# Antibody Fv design against a putative bacterial pterin-4-alpha-carbinolamine dehydratase

The Fv covers a largely acidic surface of this putative dehydratase, made up of a helix, neighboring strands and their loops. The light chain lies along the helix and a nearby turn, while the heavy chain reaches across the strands.

Target sequence: MIKLTEKEIYSRLENYPDWEFYEDALHTDFEFENFKDCMSAMNRIAFECEALNHHPEWSNVYNTLDITLTTHDADGVTELDFKLLEAINKIVEVEE

Starting Fv: VH: EVQLVQSGAEVKKPGSSVKVSCKASGGTFRKYGFSWVRQAPGQGLEWMGGIGVLRDNTNYAQKFQGRVTITADESTSTAYMELSSLRSEDTAVYYCARGLTYTKGGFLSIDSWGQGTLVTVSS VL: NFMLTQPHSVSESPGKTVTISCTRSSGSIGKSPVYWYQQRPGSAPTTVIYRNFFRASGVPDRFSGSIDSSSNSASLTISGLKTEDEADYYCQSSDYRLGYAVFGGGTKLTVL

In silico complex, binder last:
Amino acid sequence: MIKLTEKEIYSRLENYPDWEFYEDALHTDFEFENFKDCMSAMNRIAFECEALNHHPEWSNVYNTLDITLTTHDADGVTELDFKLLEAINKIVEVEE
Amino acid sequence: EVQLVQSGAEVKKPGSSVKVSCKASGGTFRKYGFSWVRQAPGQGLEWMGGIGVLRDNTNYAQKFQGRVTITADESTSTAYMELSSLRSEDTAVYYCARGLTYTKGGFLSIDSWGQGTLVTVSS
Amino acid sequence: NFMLTQPHSVSESPGKTVTISCTRSSGSIGKSPVYWYQQRPGSAPTTVIYRNFFRASGVPDRFSGSIDSSSNSASLTISGLKTEDEADYYCQSSDYRLGYAVFGGGTKLTVL
């Protein structure tokens, strides 16, 4: 897997204003109406993670979900991280 | 299209407190973070602290720890900065600035600036 | 935390190019996005460059930002200098782990 350049990453992020790149990773958080909706979104995201064979660092507190995406083998962000970002955004848009 | 409108200038005595407001319009208030940055006469920009609205998390520069309180009121889309125990060296223009919030570490990036609020502390 | 060091002042003639440096004292410049602000006398700062490279809306394309990992610095470059570019310029980055924003000391640009 090929590490994307900072310029490529920031250019892509113009389409995803709720995400930011720092510390060699993509970062976001989401707030859901309640815990049940957050868990539902996490389960749907988990299926996408398995389909891509790519998994986030994430944490949930009640109705919030913090997500960090990076590719350890590349020591940075790759196209696979953006594929997962896109899948996550589609899921979160529907849940809202 | 985003506007940050701050409260008016204030004249204060040493030892008192000041609370400056910053009303945001445009965008979704709760997804943003707000920084307070001051500038003494003839000096550079100095970050005082910031708040992420979503998690109500604050971070303060060490210099202001214990004297500054930053809050956000989602119902009025307004951020506040209160500085206590004022001294003459606290005379400055105080700016609010907006950016996106991120979860761990409570950070702020800045994409919009308020017009500034002059606070004069005179003996 | 870290410091951002800028030259105190720079000057150049109209039509020429100037570069303002912003050197990070510890940790990698490339691990956090760098912003650049312009401040004219008596005015609030305005963002000219965000996320290292990108011009804010309304900023002329003669403004550009860059990163140099080998010197651990960011740079603001202004080509085709105009007298209205005369201002103070600040770089800013953040320590996202600790939640701090850090400003450079500012650079006074004079257009002679």

Structures and outcomes here are computed, not measured, with each effect resting on how a structure prediction model rates the interface. Binder residues are labeled heavy or light and numbered sequentially along each chain; all others belong to the target. Each design modifies the incumbent, the best Fv so far.

## Design 1

Heavy L54K and Y102R replace a leucine against target Glu31 and a tyrosine against Trp19, Glu20, Tyr22 and His27. Light G30S and Y96H replace residues near Glu6 and against Tyr22, respectively. From what the model says, these swaps likely enhance binding, and all are carried forward.

Light Ser30 hydrogen-bonds to Glu6, light His96 reaches Glu23, and heavy Arg102 bonds to the Asp18 backbone. Added positive charge plausibly suits the acidic surface, though no swap can be credited alone.

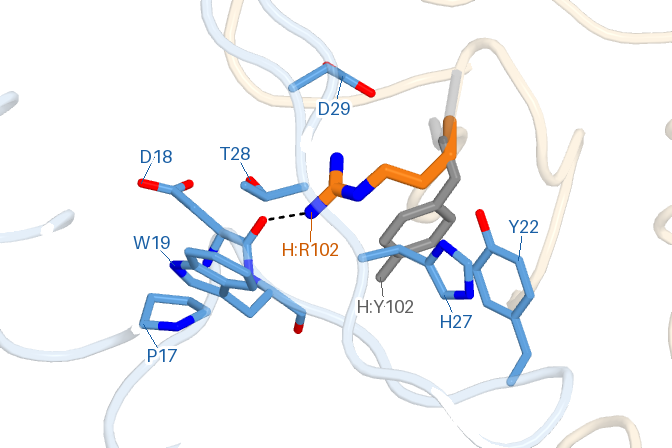
Heavy Y102R near target Asp18, Trp19 and Thr28, with the old side chain gray, the new one orange and target residues blue. Only one of the repeated predictions is pictured each time, with dashes for its possible hydrogen bonds; a bond that most other predictions lack is treated as absent in the text.

## Design 2

Light S32N replaces a serine grazing Tyr10 and Tyr22, and light Y100V a tyrosine with no stable contact. Given these swaps, the model would expect greatly diminished binding.

Light Asn32 only brushes Glu23, and the hydrogen bonds from light Ser30 to Glu6 and heavy Gly105 to Tyr22 disappear. The loops may shift without gaining anything in return.

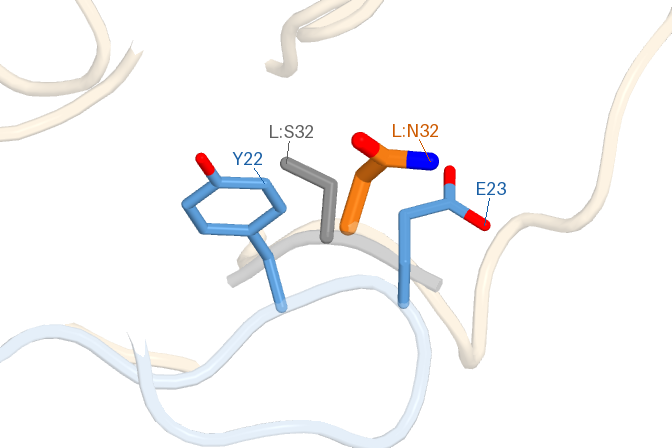
Light S32N beside target Tyr22 and Glu23.

## Design 3

Heavy T103K alters a contact with Asp66. Light P33F, F53Q and F54V alter the residues surrounding Tyr10, which also cover Glu6, Lys7 and Ser11. Following these swaps, the target is predicted to be bound far worse than by the incumbent.

No reliable pose emerges. Disturbed packing around Tyr10 is one possible cause.

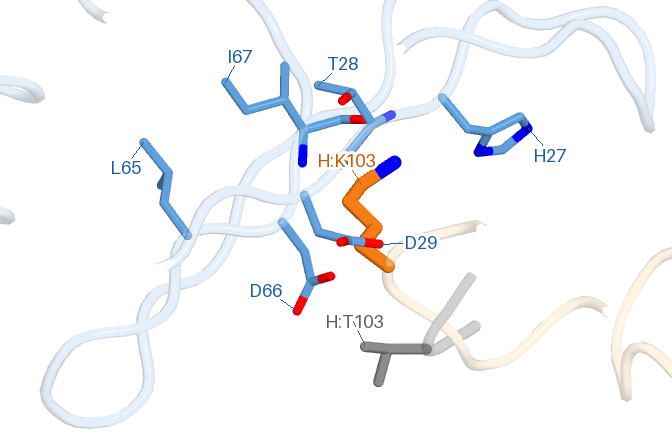
Heavy T103K laid onto the earlier pose, near target Asp29 and Asp66.

## Design 4

Heavy R30L and K54I replace residues that salt-bridge to and rest against Glu31, respectively. Light Y50E replaces a hydrogen-bond partner of Glu14, and light F53V the ring over Glu6, Lys7 and Tyr10. The variant shows much poorer predicted binding.

The model cannot place it confidently. Removing positive charges while adding a carboxylate near Glu14 probably suits this acidic surface badly.

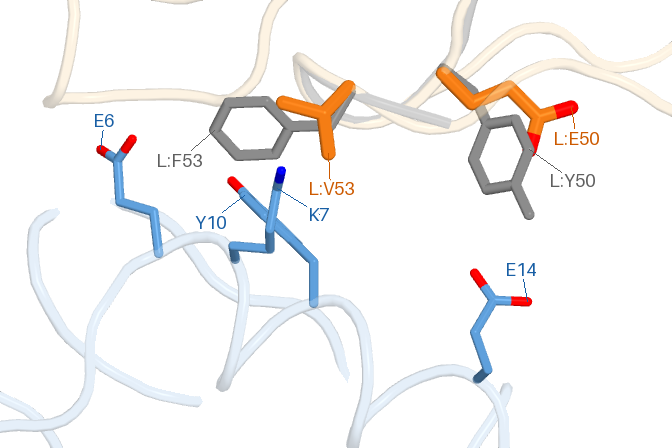
Light F53V and Y50E laid onto the earlier pose, near target Glu6, Lys7, Tyr10 and Glu14.

## Design 5

Heavy R30H and R102N replace the arginines engaging Glu31 and the Asp18 backbone. Heavy L100F and light Y35N change residues that skim Glu20. As modeled, the combination appears to impair binding severely.

The pose is uncertain, so losing the arginines is only a plausible explanation.

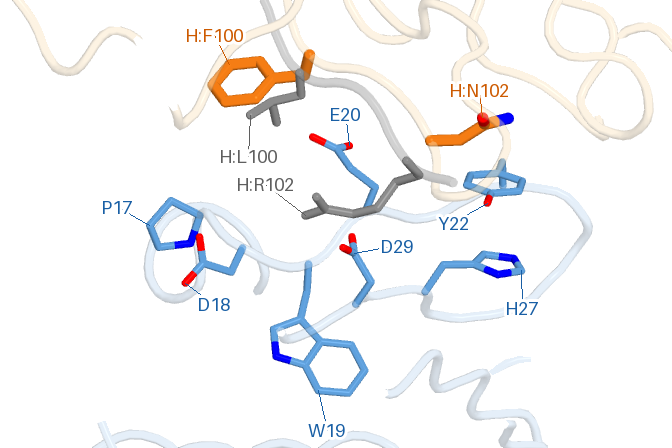
Heavy R102N and L100F near target Pro17, Asp18 and Glu20.

## Design 6

Light S30G removes the hydroxyl bonded to Glu6, and light F53V shrinks the side chain over Glu6, Lys7 and Tyr10. With these installed, the Fv is expected to prove a far inferior binder.

No dependable complex is predicted. Both swaps trim contacts at the same end of the helix, which may loosen the light chain's hold.

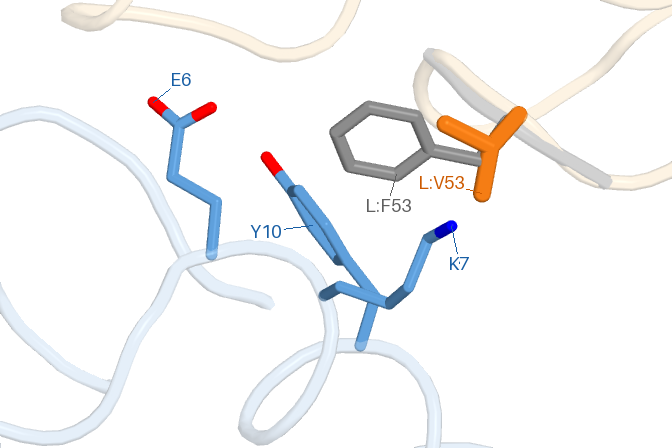
Light F53V laid onto the earlier pose, beside target Glu6, Lys7 and Tyr10.

## Design 7

Light P33F replaces a proline against Tyr10, and light F54V a ring against Tyr10 and Ser11. From what the model says, the pair likely diminishes binding sharply.

The placement is unresolved. Phenylalanine may crowd the proline's niche, while valine would cover less of the helix.

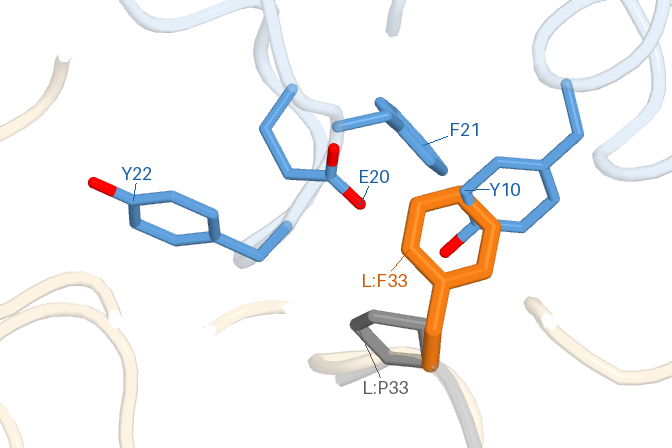
Light P33F laid onto the earlier pose, among target Tyr10, Phe21 and Tyr22.

## Design 8

Light S30G and N52D each replace a hydrogen-bond partner of Glu6. Given these swaps, the model would expect much weaker binding.

Light Gly30 hardly reaches Glu6, light Asp52 sets a negative charge beside it, and light Pro33 loses its packing on Tyr10. Trading hydrogen bonds for repulsion is the likely cost.

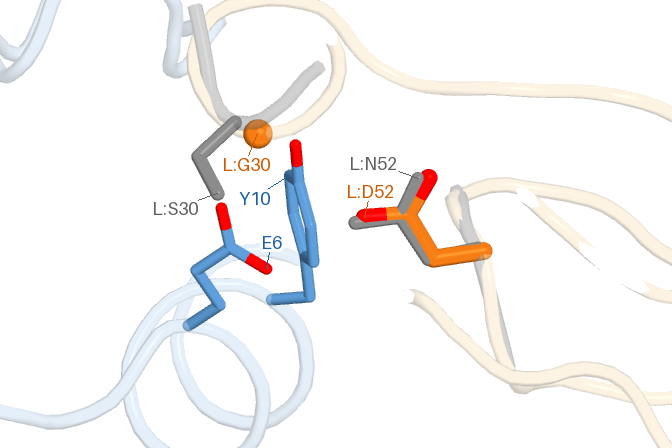
Light N52D and S30G near target Glu6 and Tyr10.

## Design 9

Heavy R30S removes the arginine paired with Glu31, and heavy L100Y enlarges a residue skimming Pro17 and Glu20. Light Y50W replaces Glu14's hydrogen-bond partner, and light H96I the ring against Tyr22 and Glu23. Following these swaps, predicted binding falls far below the incumbent's.

Lost polar contacts could be responsible, but there is no trustworthy pose to check.

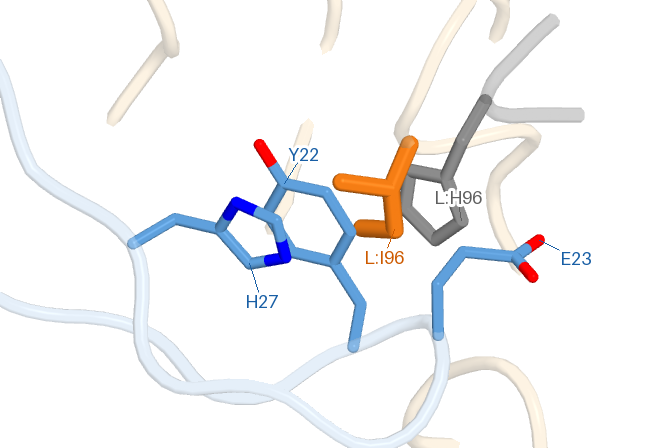
Light H96I laid onto the earlier pose, near target Tyr22, Glu23 and His27.

## Design 10

Light K31N replaces a lysine that salt-bridges to Asp24 and pairs backbones with Glu23, while light P33F replaces the proline against Tyr10. This variant shows far poorer computed binding.

The model settles on no clear arrangement. The missing charge, crowding near Tyr10, or both may be to blame.

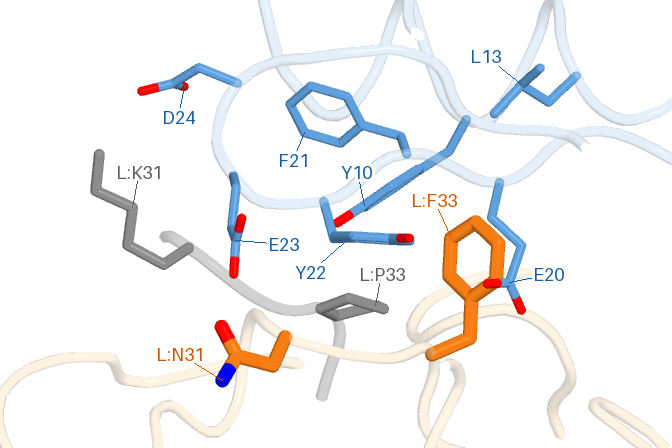
Light P33F and K31N near target Tyr10, Glu23 and Asp24.

## Design 11

Heavy K104N replaces a lysine against Asp66, and light P33H the proline against Tyr10. The modeled pair appears to impair binding heavily.

Again the pose is unreliable. Every design with a larger ring at light position 33 fares badly, suggesting limited room, although that change is never tested alone.

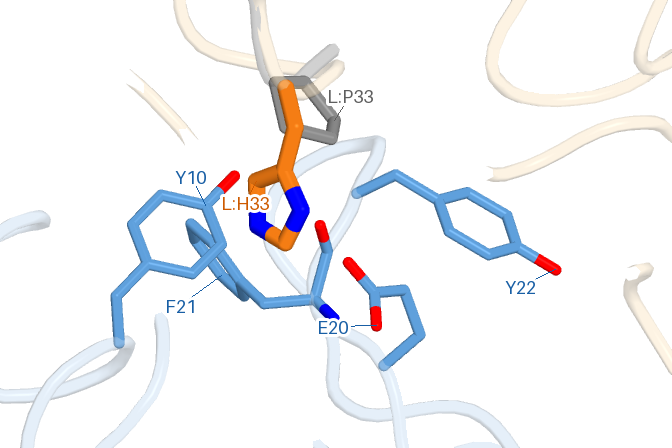
Light P33H laid onto the earlier pose, among target Tyr10, Phe21 and Tyr22.

## Design 12

Heavy G105K replaces a glycine whose backbone bonds to Tyr22, and light S32N the serine grazing Tyr10 and Tyr22. With both installed, the Fv is predicted to prove a far superior binder, and it becomes the incumbent.

Light Asn32 now hydrogen-bonds to Glu23, while heavy Lys105 merely brushes Glu20 and Tyr22. Heavy Lys31 and heavy Arg55 gain bonds to the Glu95 and Phe30 backbones, and heavy Arg102 loses its bond to the Asp18 backbone. Since light S32N also appears in design 2, the gain may depend on the heavy loop resettling once its flexible glycine is gone.

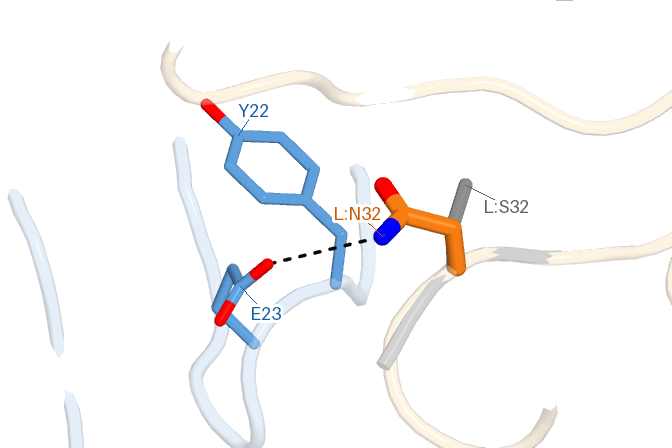
Light S32N with target Tyr22 and Glu23.

## Design 13

Light G99Q and Y100V change residues with no lasting target contact. From what the model says, they likely have little effect on binding, and the incumbent stays.

Neither new side chain engages the target, which may explain the tolerance despite some lost packing on Tyr10 and Glu23. The drop in design 2 therefore cannot simply be pinned on light Y100V.

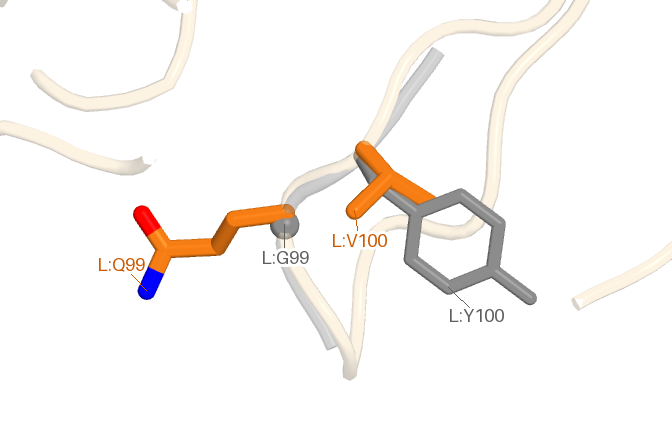
Light G99Q and Y100V, with no target residue close enough to draw.

## Design 14

Heavy K54R replaces a lysine that now salt-bridges to Asp29 and rests against Glu31. Heavy K105L replaces the one brushing Glu20 and Tyr22. Given these swaps, the model would expect essentially unaltered binding, and neither is kept.

Heavy Arg54 preserves the salt bridge and adds a bond to the Asp29 backbone. Heavy Leu105 stays peripheral, suggesting that charge there is not essential.

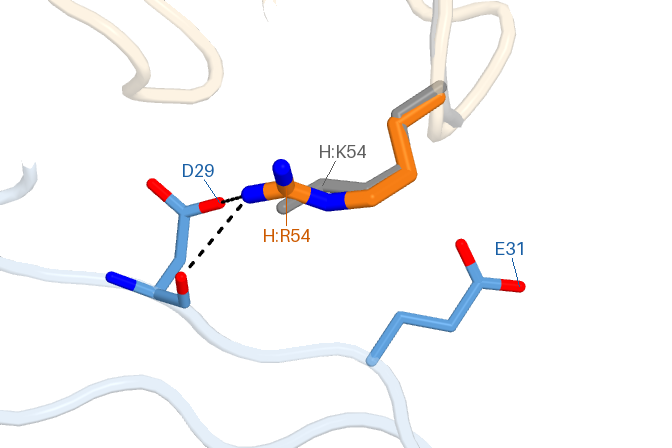
Heavy K54R beside target Asp29 and Glu31.

## Design 15

Heavy R30F and T101A replace Glu31's salt-bridge partner and a hydrogen-bond partner of Glu20. Light S30T changes a serine now only grazing Glu6, and light F53I the ring over Glu6, Lys7 and Tyr10. Following these swaps, the target is expected to be bound much worse than by the incumbent.

Of the new residues, only light Ile53 holds a contact, with Lys7. Heavy Lys54 also loses its bridge to Asp29. New backbone bonds elsewhere apparently cannot make up for the lost carboxylate contacts.

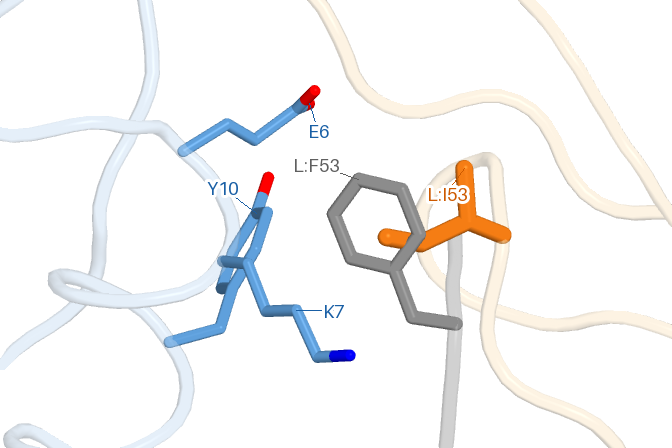
Light F53I beside target Glu6, Lys7 and Tyr10.

## Design 16

Light F53E replaces that same ring on the helix, and light H96W a histidine against Tyr22. The variant shows roughly unchanged predicted binding and is not adopted.

Light Glu53 salt-bridges to Lys7 but sits near Glu6, while light Trp96 covers Glu20 and Tyr22. Gains may offset the repulsion and lost packing, so an aromatic ring at light position 53 seems replaceable in this setting.

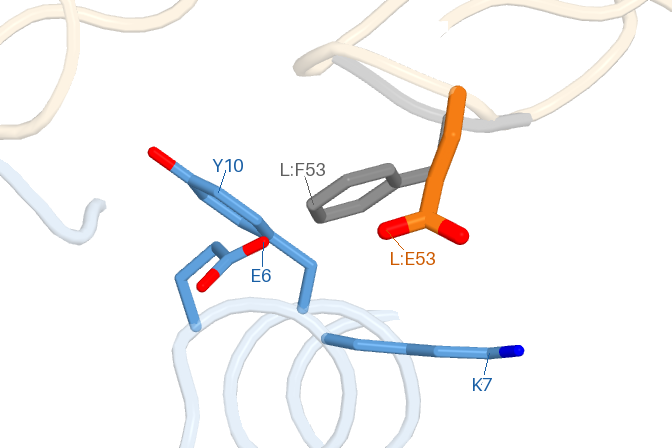
Light F53E beside target Glu6, Lys7 and Tyr10.

## What the target wants

Design 12 is the best overall, with far better predicted binding than the start. It carries heavy L54K, Y102R and G105K, plus light G30S, S32N and Y96H.

Final Fv: VH: EVQLVQSGAEVKKPGSSVKVSCKASGGTFRKYGFSWVRQAPGQGLEWMGGIGVKRDNTNYAQKFQGRVTITADESTSTAYMELSSLRSEDTAVYYCARGLTRTKKGFLSIDSWGQGTLVTVSS VL: NFMLTQPHSVSESPGKTVTISCTRSSGSISKNPVYWYQQRPGSAPTTVIYRNFFRASGVPDRFSGSIDSSSNSASLTISGLKTEDEADYYCQSSDHRLGYAVFGGGTKLTVL

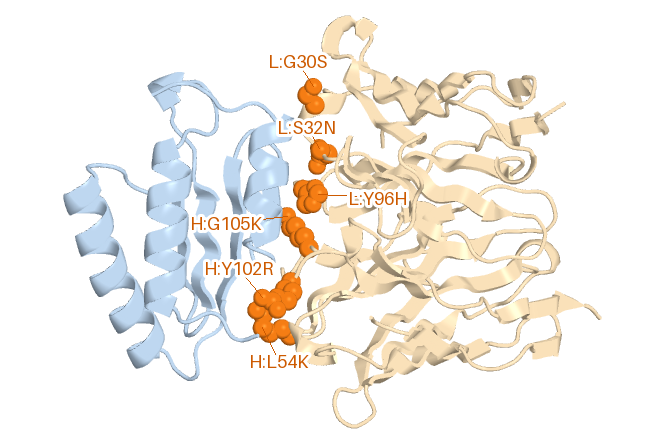
The whole final complex, with the target pale blue, the binder pale orange and side chains that differ from the start as orange spheres.

The predictions favor basic side chains facing the target's acids: heavy Arg30 at Glu31, lysine or arginine at heavy position 54 for Asp29, heavy Arg55 and Lys104 at Asp66, heavy Arg102 at Asp18 and Glu96, and light Lys31 at Asp24. Neutral hydrogen-bond donors serve other carboxylates, with heavy Thr101 and Thr103 at Glu20, light Asn32 at Glu23, light Tyr50 at Glu14 and light Asn52 at Glu6.

Around Tyr10, they favor compact light Pro33 flanked by light Phe53 and Phe54, although light Glu53 is tolerated alongside light Trp96. Heavy position 105 accepts lysine or leucine.

They disfavor bulky rings at light position 33, acids facing Glu6 or Glu14 without a compensating partner, smaller aliphatic replacements for those light phenylalanines, and removal of salt-bridging residues. Because swaps always come in groups, each single-position preference remains an inference.